Replacements in a minibinder against CpeT/CpcT family protein DUF1001

The target was the bacterial CpeT/CpcT family protein DUF1001.

Target sequence: MNKFPFIIGLIGIISLTACAHRHLTANRTDAQEEVAQLLAMMSGTFSSEEQARADTLFYNINLVMVPIWEQDPQAKWLYVEQAVTEYIDRPYRQRVYRLSATADGMIESRVFELTDPARYIHAWDTPGLFDQLKPDSLLLREGCAVFLKKDGNCFAGSTHDKDCGSTLRGATYATSKVRVCEDGIVSWDQGWDAEDQQVWGAESQGYIFKRKK

Starting binder sequence: DFSEEEKERIKRAYKDLIKIVKEVVYDVYLYGDEDVSIDEFREKVEKKYFEKREKISKDNGVSEELVLKVFKYILDKFFGKGGYFVKIFIDLL

Here is the predicted structure of the unmutated complex.
């Protein structure tokens, strides 16, 4: 009975298991570092003023994203506020984003609604405003997650398939395509009906948000 | 036929008239979060036009008759066959 093949087989099994474990751990660690990079690129104040000056059909939008719940070890969180600049105290969109690494090395950005959004207008002016709010009090927008991957010096991503529901103007679903770079964000939201015809959103390009200084 | 100066006045009037449409989109769909019929939306735009037409005429040095013609062009563009009312002003999910 040959003893050497049995010993070689056992050593090979242990080595393959350790290699697979290291590969999965490296992917997760790289994605977690990229989540922090994405958070930094998304954090701040942005404007579509340049785009609105060039094309009257676009609004001059003020976009503010600020980190919240920075103590959470599982994810990075952003409070998001968008207002037409002429109506800066009357935001039309308030969200909370949750950024986290997926097992396959992507970044998932989940979108949540606030149940009492008026309380959080200009929240960056009130330290600790989110301390008493818990994530489980938020309203998840099911299927509306954006999945991003690093692409050169930027991150790019989109919603998946038709998973994000929309009922506005006869839509049945929405799509979002985003590109996040150090100097700005491109965001293209579009709504589609059951025949895949666009019923809301810009036709030719999305909003271009430049970082304000 | 219009001079270059008259063309510039008309372009400014056109921009002011487009702002009317954008204000109603903001009030109804962006801030108001309403989903009104296309006919109801058009009526809100026409109402705001009537409120502002004299000021737009004066501010841009364009006759009220010509302001109306430009406004009718905008209405046809937004609410006529192949109109794009919902495609321009509902960019922001």
């Amino acid at each position: 009975m040959n003893k050497f093949p049995f010993i070689i087989g056992l050593i090979g099994i242990i080595s393959l298991t350790a290699c697979a474990h290291r590969h999965l751990t490296a992917n997760r660690t790289d994605a977690q570092e990229e989540v922090a990079q994405l958070l930094a690129m998304m954090s701040g104040t942005f404007s579509s003023e340049e785009q609105a000056r060039a094309d009257t059909l676009f609004y001059n939008i003020n976009l503010v994203m600020v980190p919240i719940w920075e103590q959470d070890p599982q994810a990075k969180w952003l409070y998001v506020e968008q207002a037409v600049t002429e109506y800066i105290d009357r935001p039309y969109r308030q969200r909370v984003y949750r950024l986290s690494a997926t097992a396959d090395g992507m970044i998932e950005s989940r979108v949540f609604e606030l149940t009492d959004p008026a309380r959080y207008i200009h929240a960056w002016d009130t330290p600790g405003l989110f301390d008493q709010l818990k994530p489980d009090s938020l309203l998840l927008r099911e299927g509306c997650a954006v999945f991003l991957k690093k692409d050169g010096n930027c991150f790019a991503g989109s919603t998946h398939d038709k998973d994000c529901g929309s009922t506005l103007r006869g839509a049945t679903y929405a799509t979002s395509k985003v590109r996040v770079c150090e100097d700005g964000i491109v965001s293209w939201d579009q709504g589609w009906d059951a025949e895949d015809q666009q019923v809301w959103g810009a036709e030719s390009q999305g909003y271009i948000f430049k970082r304000k200084k | 036929d219009f001079s270059e100066e008259e063309k510039e006045r008309i372009k400014r009037a056109y921009k002011d008239l487009i702002k009317i449409v954008k204000e109603v989109v903001y009030d109804v769909y962006l801030y108001g979060d309403e989903d009104v019929s296309i006919d109801e939306f058009r009526e809100k735009v026409e109402k705001k036009y009537f409120e502002k037409r004299e000021k737009i005429s004066k501010d841009n040095g364009v006759s009220e008759e010509l302001v109306l013609k430009v406004f009718k062009y905008i209405l046809d563009k937004f609410f006529g066959k192949g109109g794009y009312f919902v495609k321009i002003f509902i960019d922001l999910l």

All structures and binding outcomes described here were computed, not measured experimentally.

Design 1. The starting binder received F85→K, K87→A and D91→N in its C-terminal loop. F85 had touched target R169, K87 target A202 and E203, and D91 target Y207. These replacements seemed to help predicted binding, and the design became the parent, the base for subsequent changes. K85 took over the salt bridge to target E203 and also lay against Q198 and V199, which may have outweighed the contacts lost at position 87.

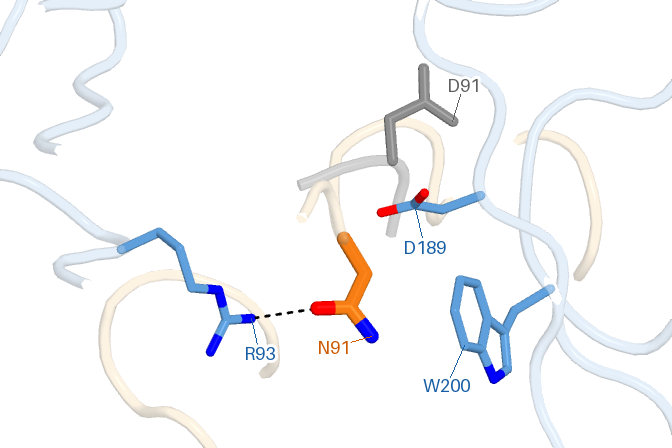
D91→N near target R93, D189 and W200, old binder overlaid on the new pose, with the old side chain gray, the new orange and target residues blue. Only one of the repeated predictions is pictured each time, with dashes for its possible hydrogen bonds; a bond that most other predictions lack is treated as absent in the text.

Design 2. Y14→F, F78→Y and F89→D were combined. Y14 in helix 1 had no lasting contact, F78 in helix 3 touched target L57, and F89 touched target Y207. Their effect was to reduce predicted binding. Y78 lost its contact and D89 moved to target W200 and G201, suggesting that the more polar side chains gave up useful packing.

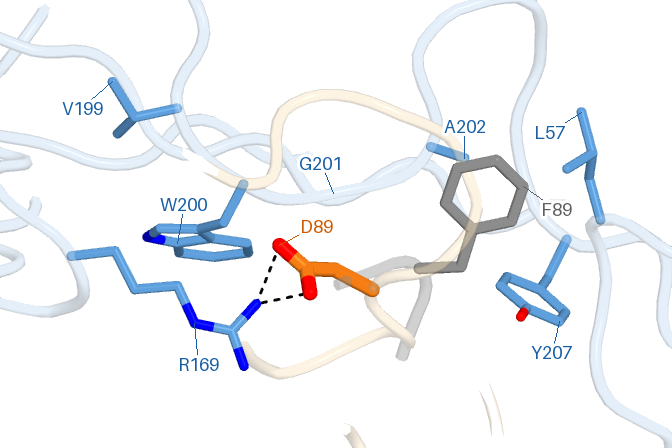
F89→D with target W200, G201 and Y207.

Design 3. The loop replacements E34→L, D35→N and K85→Y came next. E34 had grazed target L168, D35 had contacted target L168 and R169, and K85 had paired with target E203. The variant was predicted to bind worse. L34 met target L168 and Y85 target R169, but N35 disengaged and the salt bridge vanished, a plausible cost.

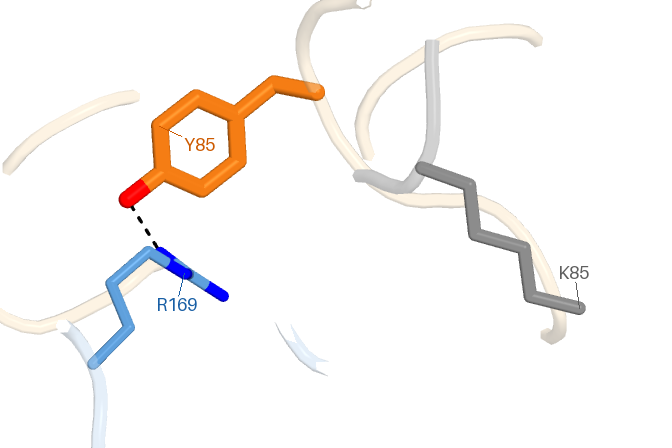
K85→Y beside target R169, old binder overlaid.

Design 4. This design carried Y26→F, Y29→S, I88→R and N91→H. In helix 1, Y26 had contacted target V84, Y87, R90 and Y92, and Y29 target L168 and R169; I88 and N91 made only glancing contacts. With these introduced, the modelled complex was far weaker. The binder could not be placed reliably, so contacts offered no explanation.

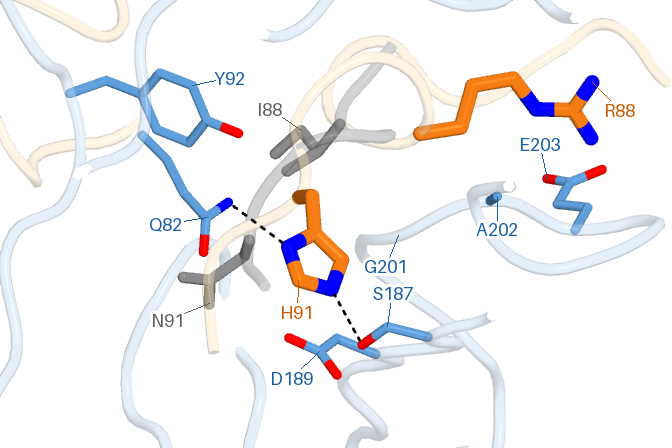
N91→H and I88→R with target Y92, D189 and E203.

Design 5. Y26→L, F89→D and L93→Y were made together. Y26 had rested on the target patch around Y87, F89 on target Y207, and the terminal L93 on target Y97, S176 and V178. The set weakened predicted affinity. L26 touched target Y59 and Y87, D89 paired with target R169, and Y93 met target W200. Packing lost by binder Y29 and L30 may have contributed.

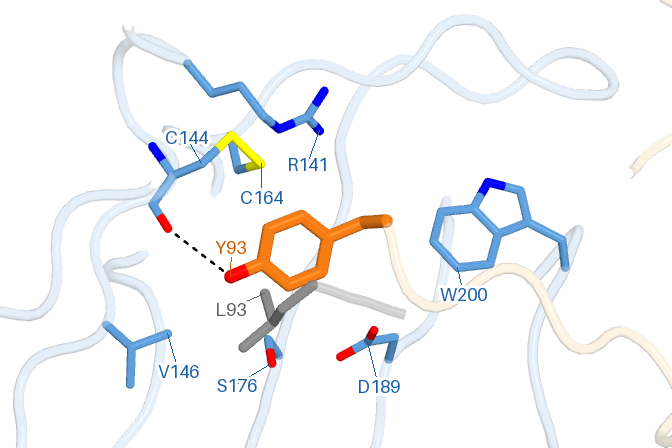
L93→Y among target S176, D189 and W200, old binder overlaid.

Design 6. Y84→I, F89→D and L93→N altered loop residues that had touched target R169, Y207 and the site around S176, respectively. The binder was now expected to bind less readily. I84 lacked the former backbone hydrogen bond to target R169, and N93 touched only target C144. D89 sat near target D189, where like charges probably repelled.

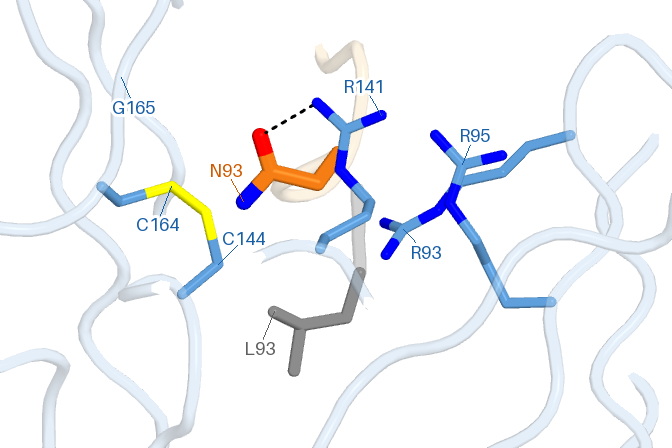
L93→N near target R141, C144 and C164, old binder overlaid.

Design 7. Y26→L and L93→Y, at the target patches around Y87 and S176, were joined by V86→S, whose valine had brushed target G201. The combination appeared to help predicted binding and became the parent. In a shifted pose, L26 lay on target Y59, V84 and Y87, and the Y84 and S86 backbones bonded to target G201. Y93 nestled among target C164, A174, D189 and W200 and hydrogen-bonded to S176, a site apparently suited to a polar-tipped ring. The contrast with design 5 implied that keeping F89, adding S86, or both mattered.

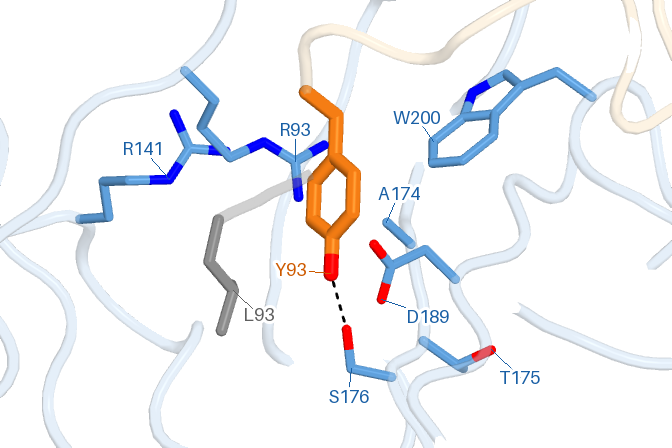
L93→Y with target A174, S176, D189 and W200, old binder overlaid.

Design 8. The replacements were Y31→E, S86→Q and L92→H. Y31 had touched and hydrogen-bonded to target R90, S86 had bonded to target G201, and L92 had touched target Y92. Together they reduced computed binding. The pose moved: Q86 kept its backbone bond and H92 reached target R95, D189 and W200, but E31 held nothing. Lost helix 1 contacts were a possible cause.

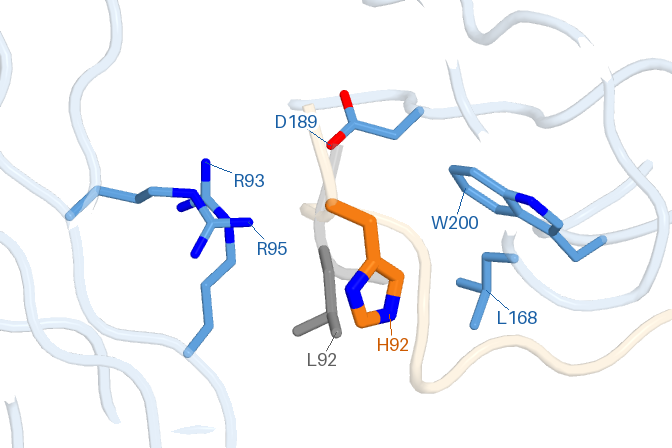
L92→H near target R95, D189 and W200, old binder overlaid.

Design 9. F78→I, K85→H and Y93→E changed the residues engaging target L57, the target loop bearing E203, and the site around S176. This variant bound worse in the prediction. I78 lost contact, H85 touched target E203 without a salt bridge, and E93 turned toward target S166 and L168. Its new hydrogen bonds probably did not make up for the lost packing and charge pairing.

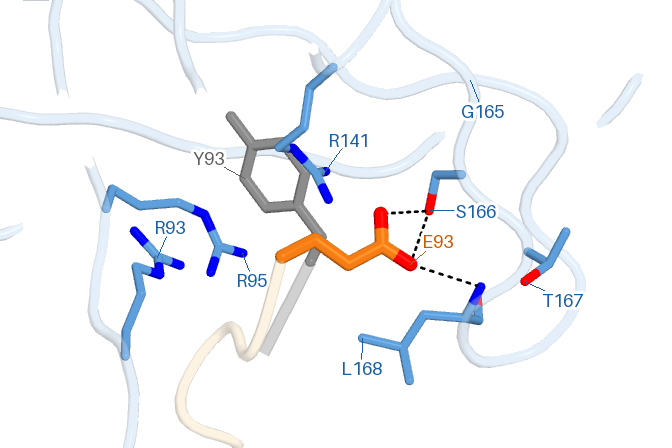
Y93→E with target R95, S166 and L168.

Design 10. E23→Q, D35→N, I88→M and L92→P were combined. E23 and D35 had no stable contacts, the I88 backbone bonded to target L57 and Y59, and L92 touched target Y92. The modelled complex was tighter, and this design became the parent. Q23 hydrogen-bonded to target Y87, M88 added packing against target L57, and the P92 backbone bonded to target R95, while N35 stayed free. Proline may have stiffened the tail, where N91 now lay against target L168.

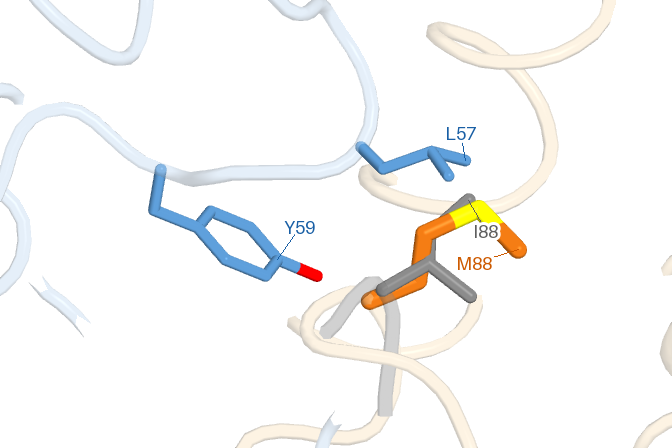
I88→M beside target L57 and Y59.

Design 11. This design carried L30→M, M88→I, F89→Q and N91→L. L30 had contacted target Y87 and R90, M88 target L57 and Y59, the F89 backbone target R169, and N91 target L168 and W200. The set greatly weakened predicted affinity. The pose shifted, M30 and L91 both met target Y92, and positions 88 and 89 lost their backbone bonds, suggesting that the tail had been unseated.

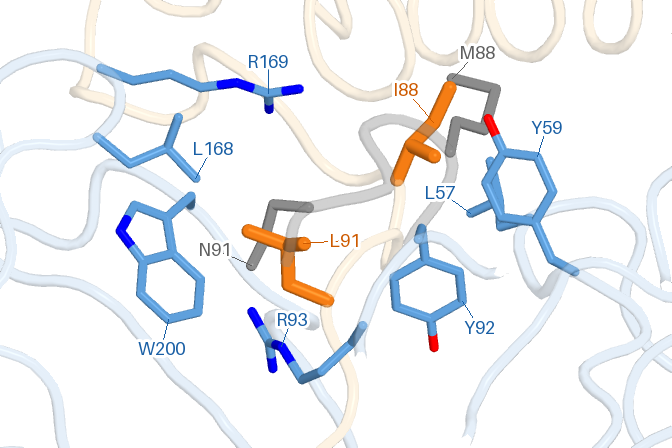
N91→L and M88→I with target L57, Y59, Y92 and L168.

Design 12. A87→K, M88→I, N91→D and P92→I altered a stretch that had touched target F58, L57, L168 and R95, in that order. The binder was predicted to bind far less readily. K87 and D91 formed salt bridges with target E203 and R93, but I88 disengaged and D91 approached target D189. Repulsion and lost backbone bonds likely outweighed the new charge pairs.

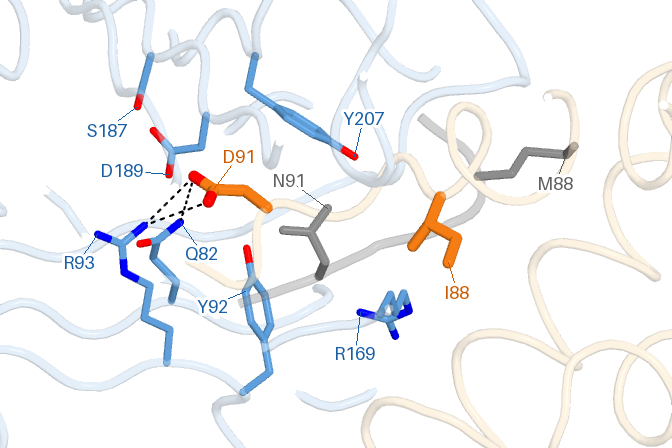
N91→D and M88→I near target R93, D189 and Y207, old binder overlaid.

Design 13. F78→I, Y84→L and K85→R were made together. F78 had touched target L57, Y84 target R169, W200 and G201, and K85 target Q198, V199 and E203. They seemed to hurt predicted binding. R85 preserved the lysine's contacts, whereas I78 detached and L84 retained only target R169, making the missing aromatic rings the likelier cause.

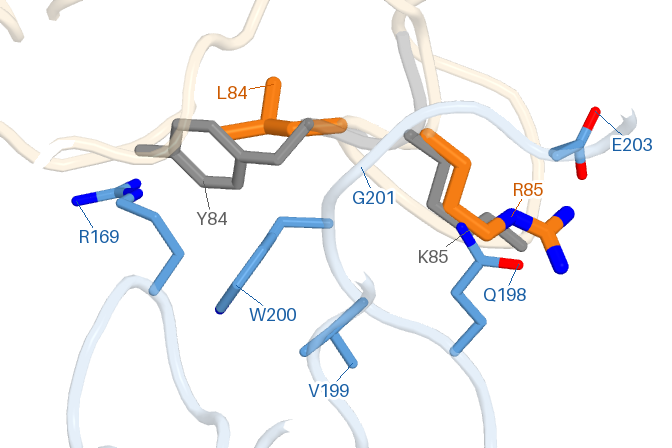
K85→R and Y84→L with target R169, W200 and E203.

Design 14. The replacements were L30→V, Y84→V and A87→S, at residues that had rested on target Y87, on R169 and W200, and on F58, respectively. Their effect was to lower computed binding. V30 moved to target Y92 and S87 to target G201 and E203, while V84 lost contact. Binder K85 also left target Q198 and V199, so the loop appeared to have rearranged unfavorably.

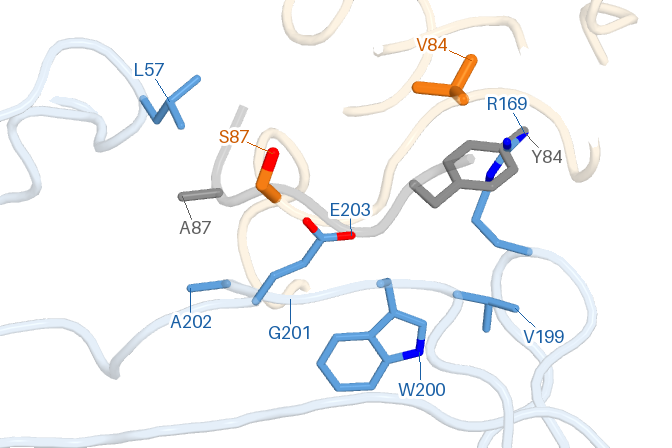
A87→S and Y84→V with target R169, W200, G201 and E203.

Design 15. A87→T, N91→D and Y93→S were combined. A87 had touched target F58, N91 target L168 and W200, and Y93 had filled the site around target S176. The variant was predicted to bind far worse. In a shifted pose, T87 met target L57, while D91 and S93 only skimmed the surface. Serine was probably too small to replace the ring, and aspartate again lay near target D189.

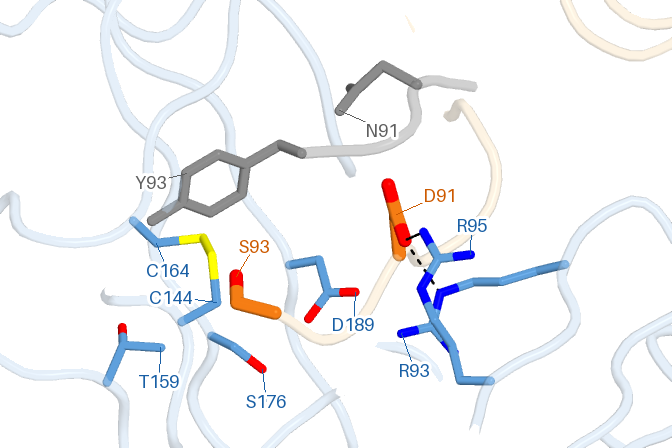
Y93→S and N91→D near target R93, S176 and D189, old binder overlaid.

Design 16. This design carried L30→E, P92→Q and Y93→R. L30 had touched target Y87, the P92 backbone target R95, and Y93 the site around target S176. Once they were introduced, the modelled complex was weaker. E30 made little contact, and Q92 kept the backbone bond. The new arginine paired with target D189 but lay near target R93; that repulsion, or the tail's lost bonds to target R169, may have offset the gain.

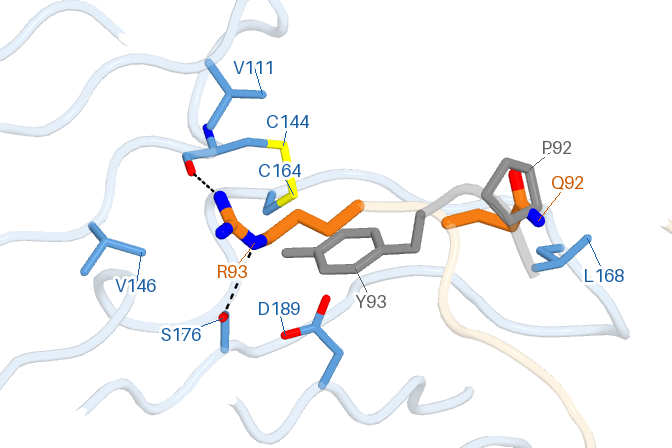
Y93→R and P92→Q with target C164, L168, S176 and D189.

Design 17. I18→N and K22→L in helix 1 accompanied F89→N and N91→L. I18 had rested on target T56 and L57, K22 had hydrogen-bonded to the target backbone at T56 and F58, and F89 and N91 had engaged target R169 and L168. The set sharply weakened predicted affinity. No dependable bound arrangement emerged, so the cause remained unresolved, although leucine cannot supply lysine's side-chain hydrogen bonds.

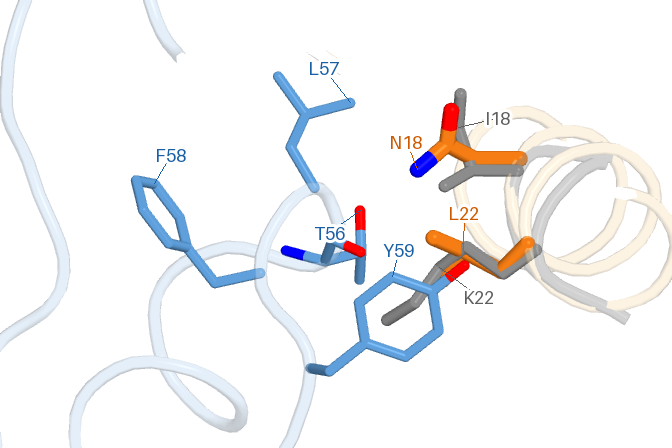
K22→L and I18→N beside target T56, L57, F58 and Y59, the variant overlaid on the parent's pose.

Design 18. L30→I, F78→H and G80→S were made together. L30 had contacted target Y87 and R90, F78 touched target L57, and loop residue G80 had no lasting partner. The binder was expected to bind more readily, and the replacements were kept. I30 lay on target Y92, H78 retained target L57, S80 stayed free, and binder I90 gained target I61. Methionine and valine at position 30 had also reached target Y92 in poorer designs, so that contact alone did not explain the gain.

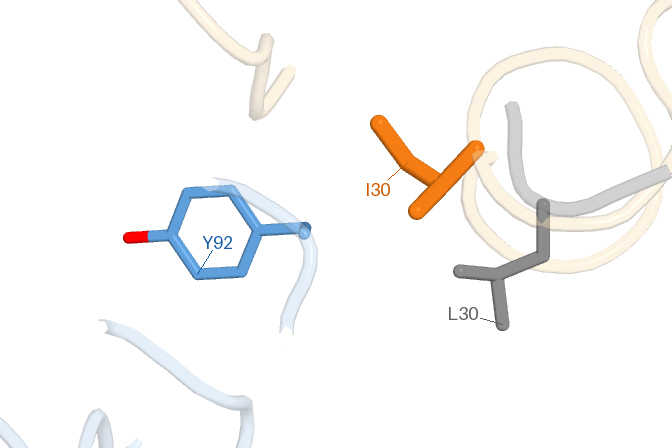
L30→I beside target Y92, old binder overlaid.

Design 18 was the best overall, accumulating the replacements of designs 1, 7, 10 and 18. It was predicted to bind far better than the starting binder, with a confidently modelled interface.

Final binder sequence: DFSEEEKERIKRAYKDLIKIVKQVVLDVYIYGDENVSIDEFREKVEKKYFEKREKISKDNGVSEELVLKVFKYILDKHFSKGGYKSAMFINPY

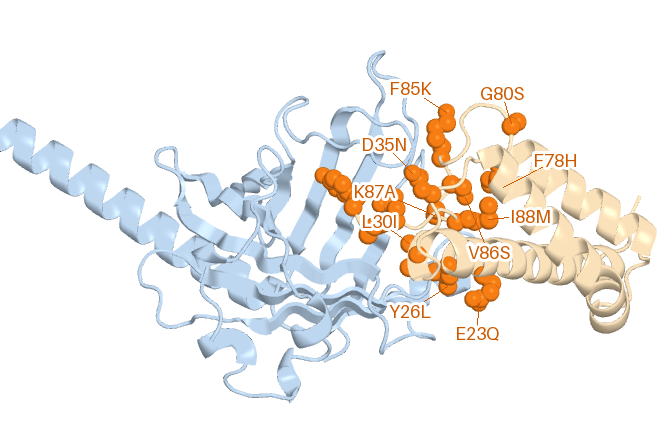
The whole final complex, with the target pale blue, the binder pale orange and side chains that differ from the start as orange spheres.

The predictions favored a binder that held this target through both helix 1 and the C-terminal loop, although replacements were always grouped, so single-position preferences remain inferences. In the helix, they favored hydrophobic I18 and L26 against target T56, L57, Y59 and Y87, K22 bonding to the target backbone, Q23 bonding to target Y87, I30 on target Y92, and Y31 on target R90. At binder position 78, phenylalanine or histidine maintained contact with target L57, whereas isoleucine and tyrosine did not.

In the loop, they favored aromatic Y84 against target R169 and W200, a long positive side chain at 85 for target E203, and small A87 and flexible, nonpolar M88 beside target L57. F89, I90 and P92 supplied backbone bonds to target arginines, neutral N91 lay on target L168 and W200, and Y93 combined ring packing with a hydrogen bond to target S176. Poorer predicted binding accompanied aliphatic residues at 84, polar residues at 89, acidic residues near target D189, and small or charged residues at 93. Every large predicted loss included a replacement of binder N91, making it a position to change with particular caution.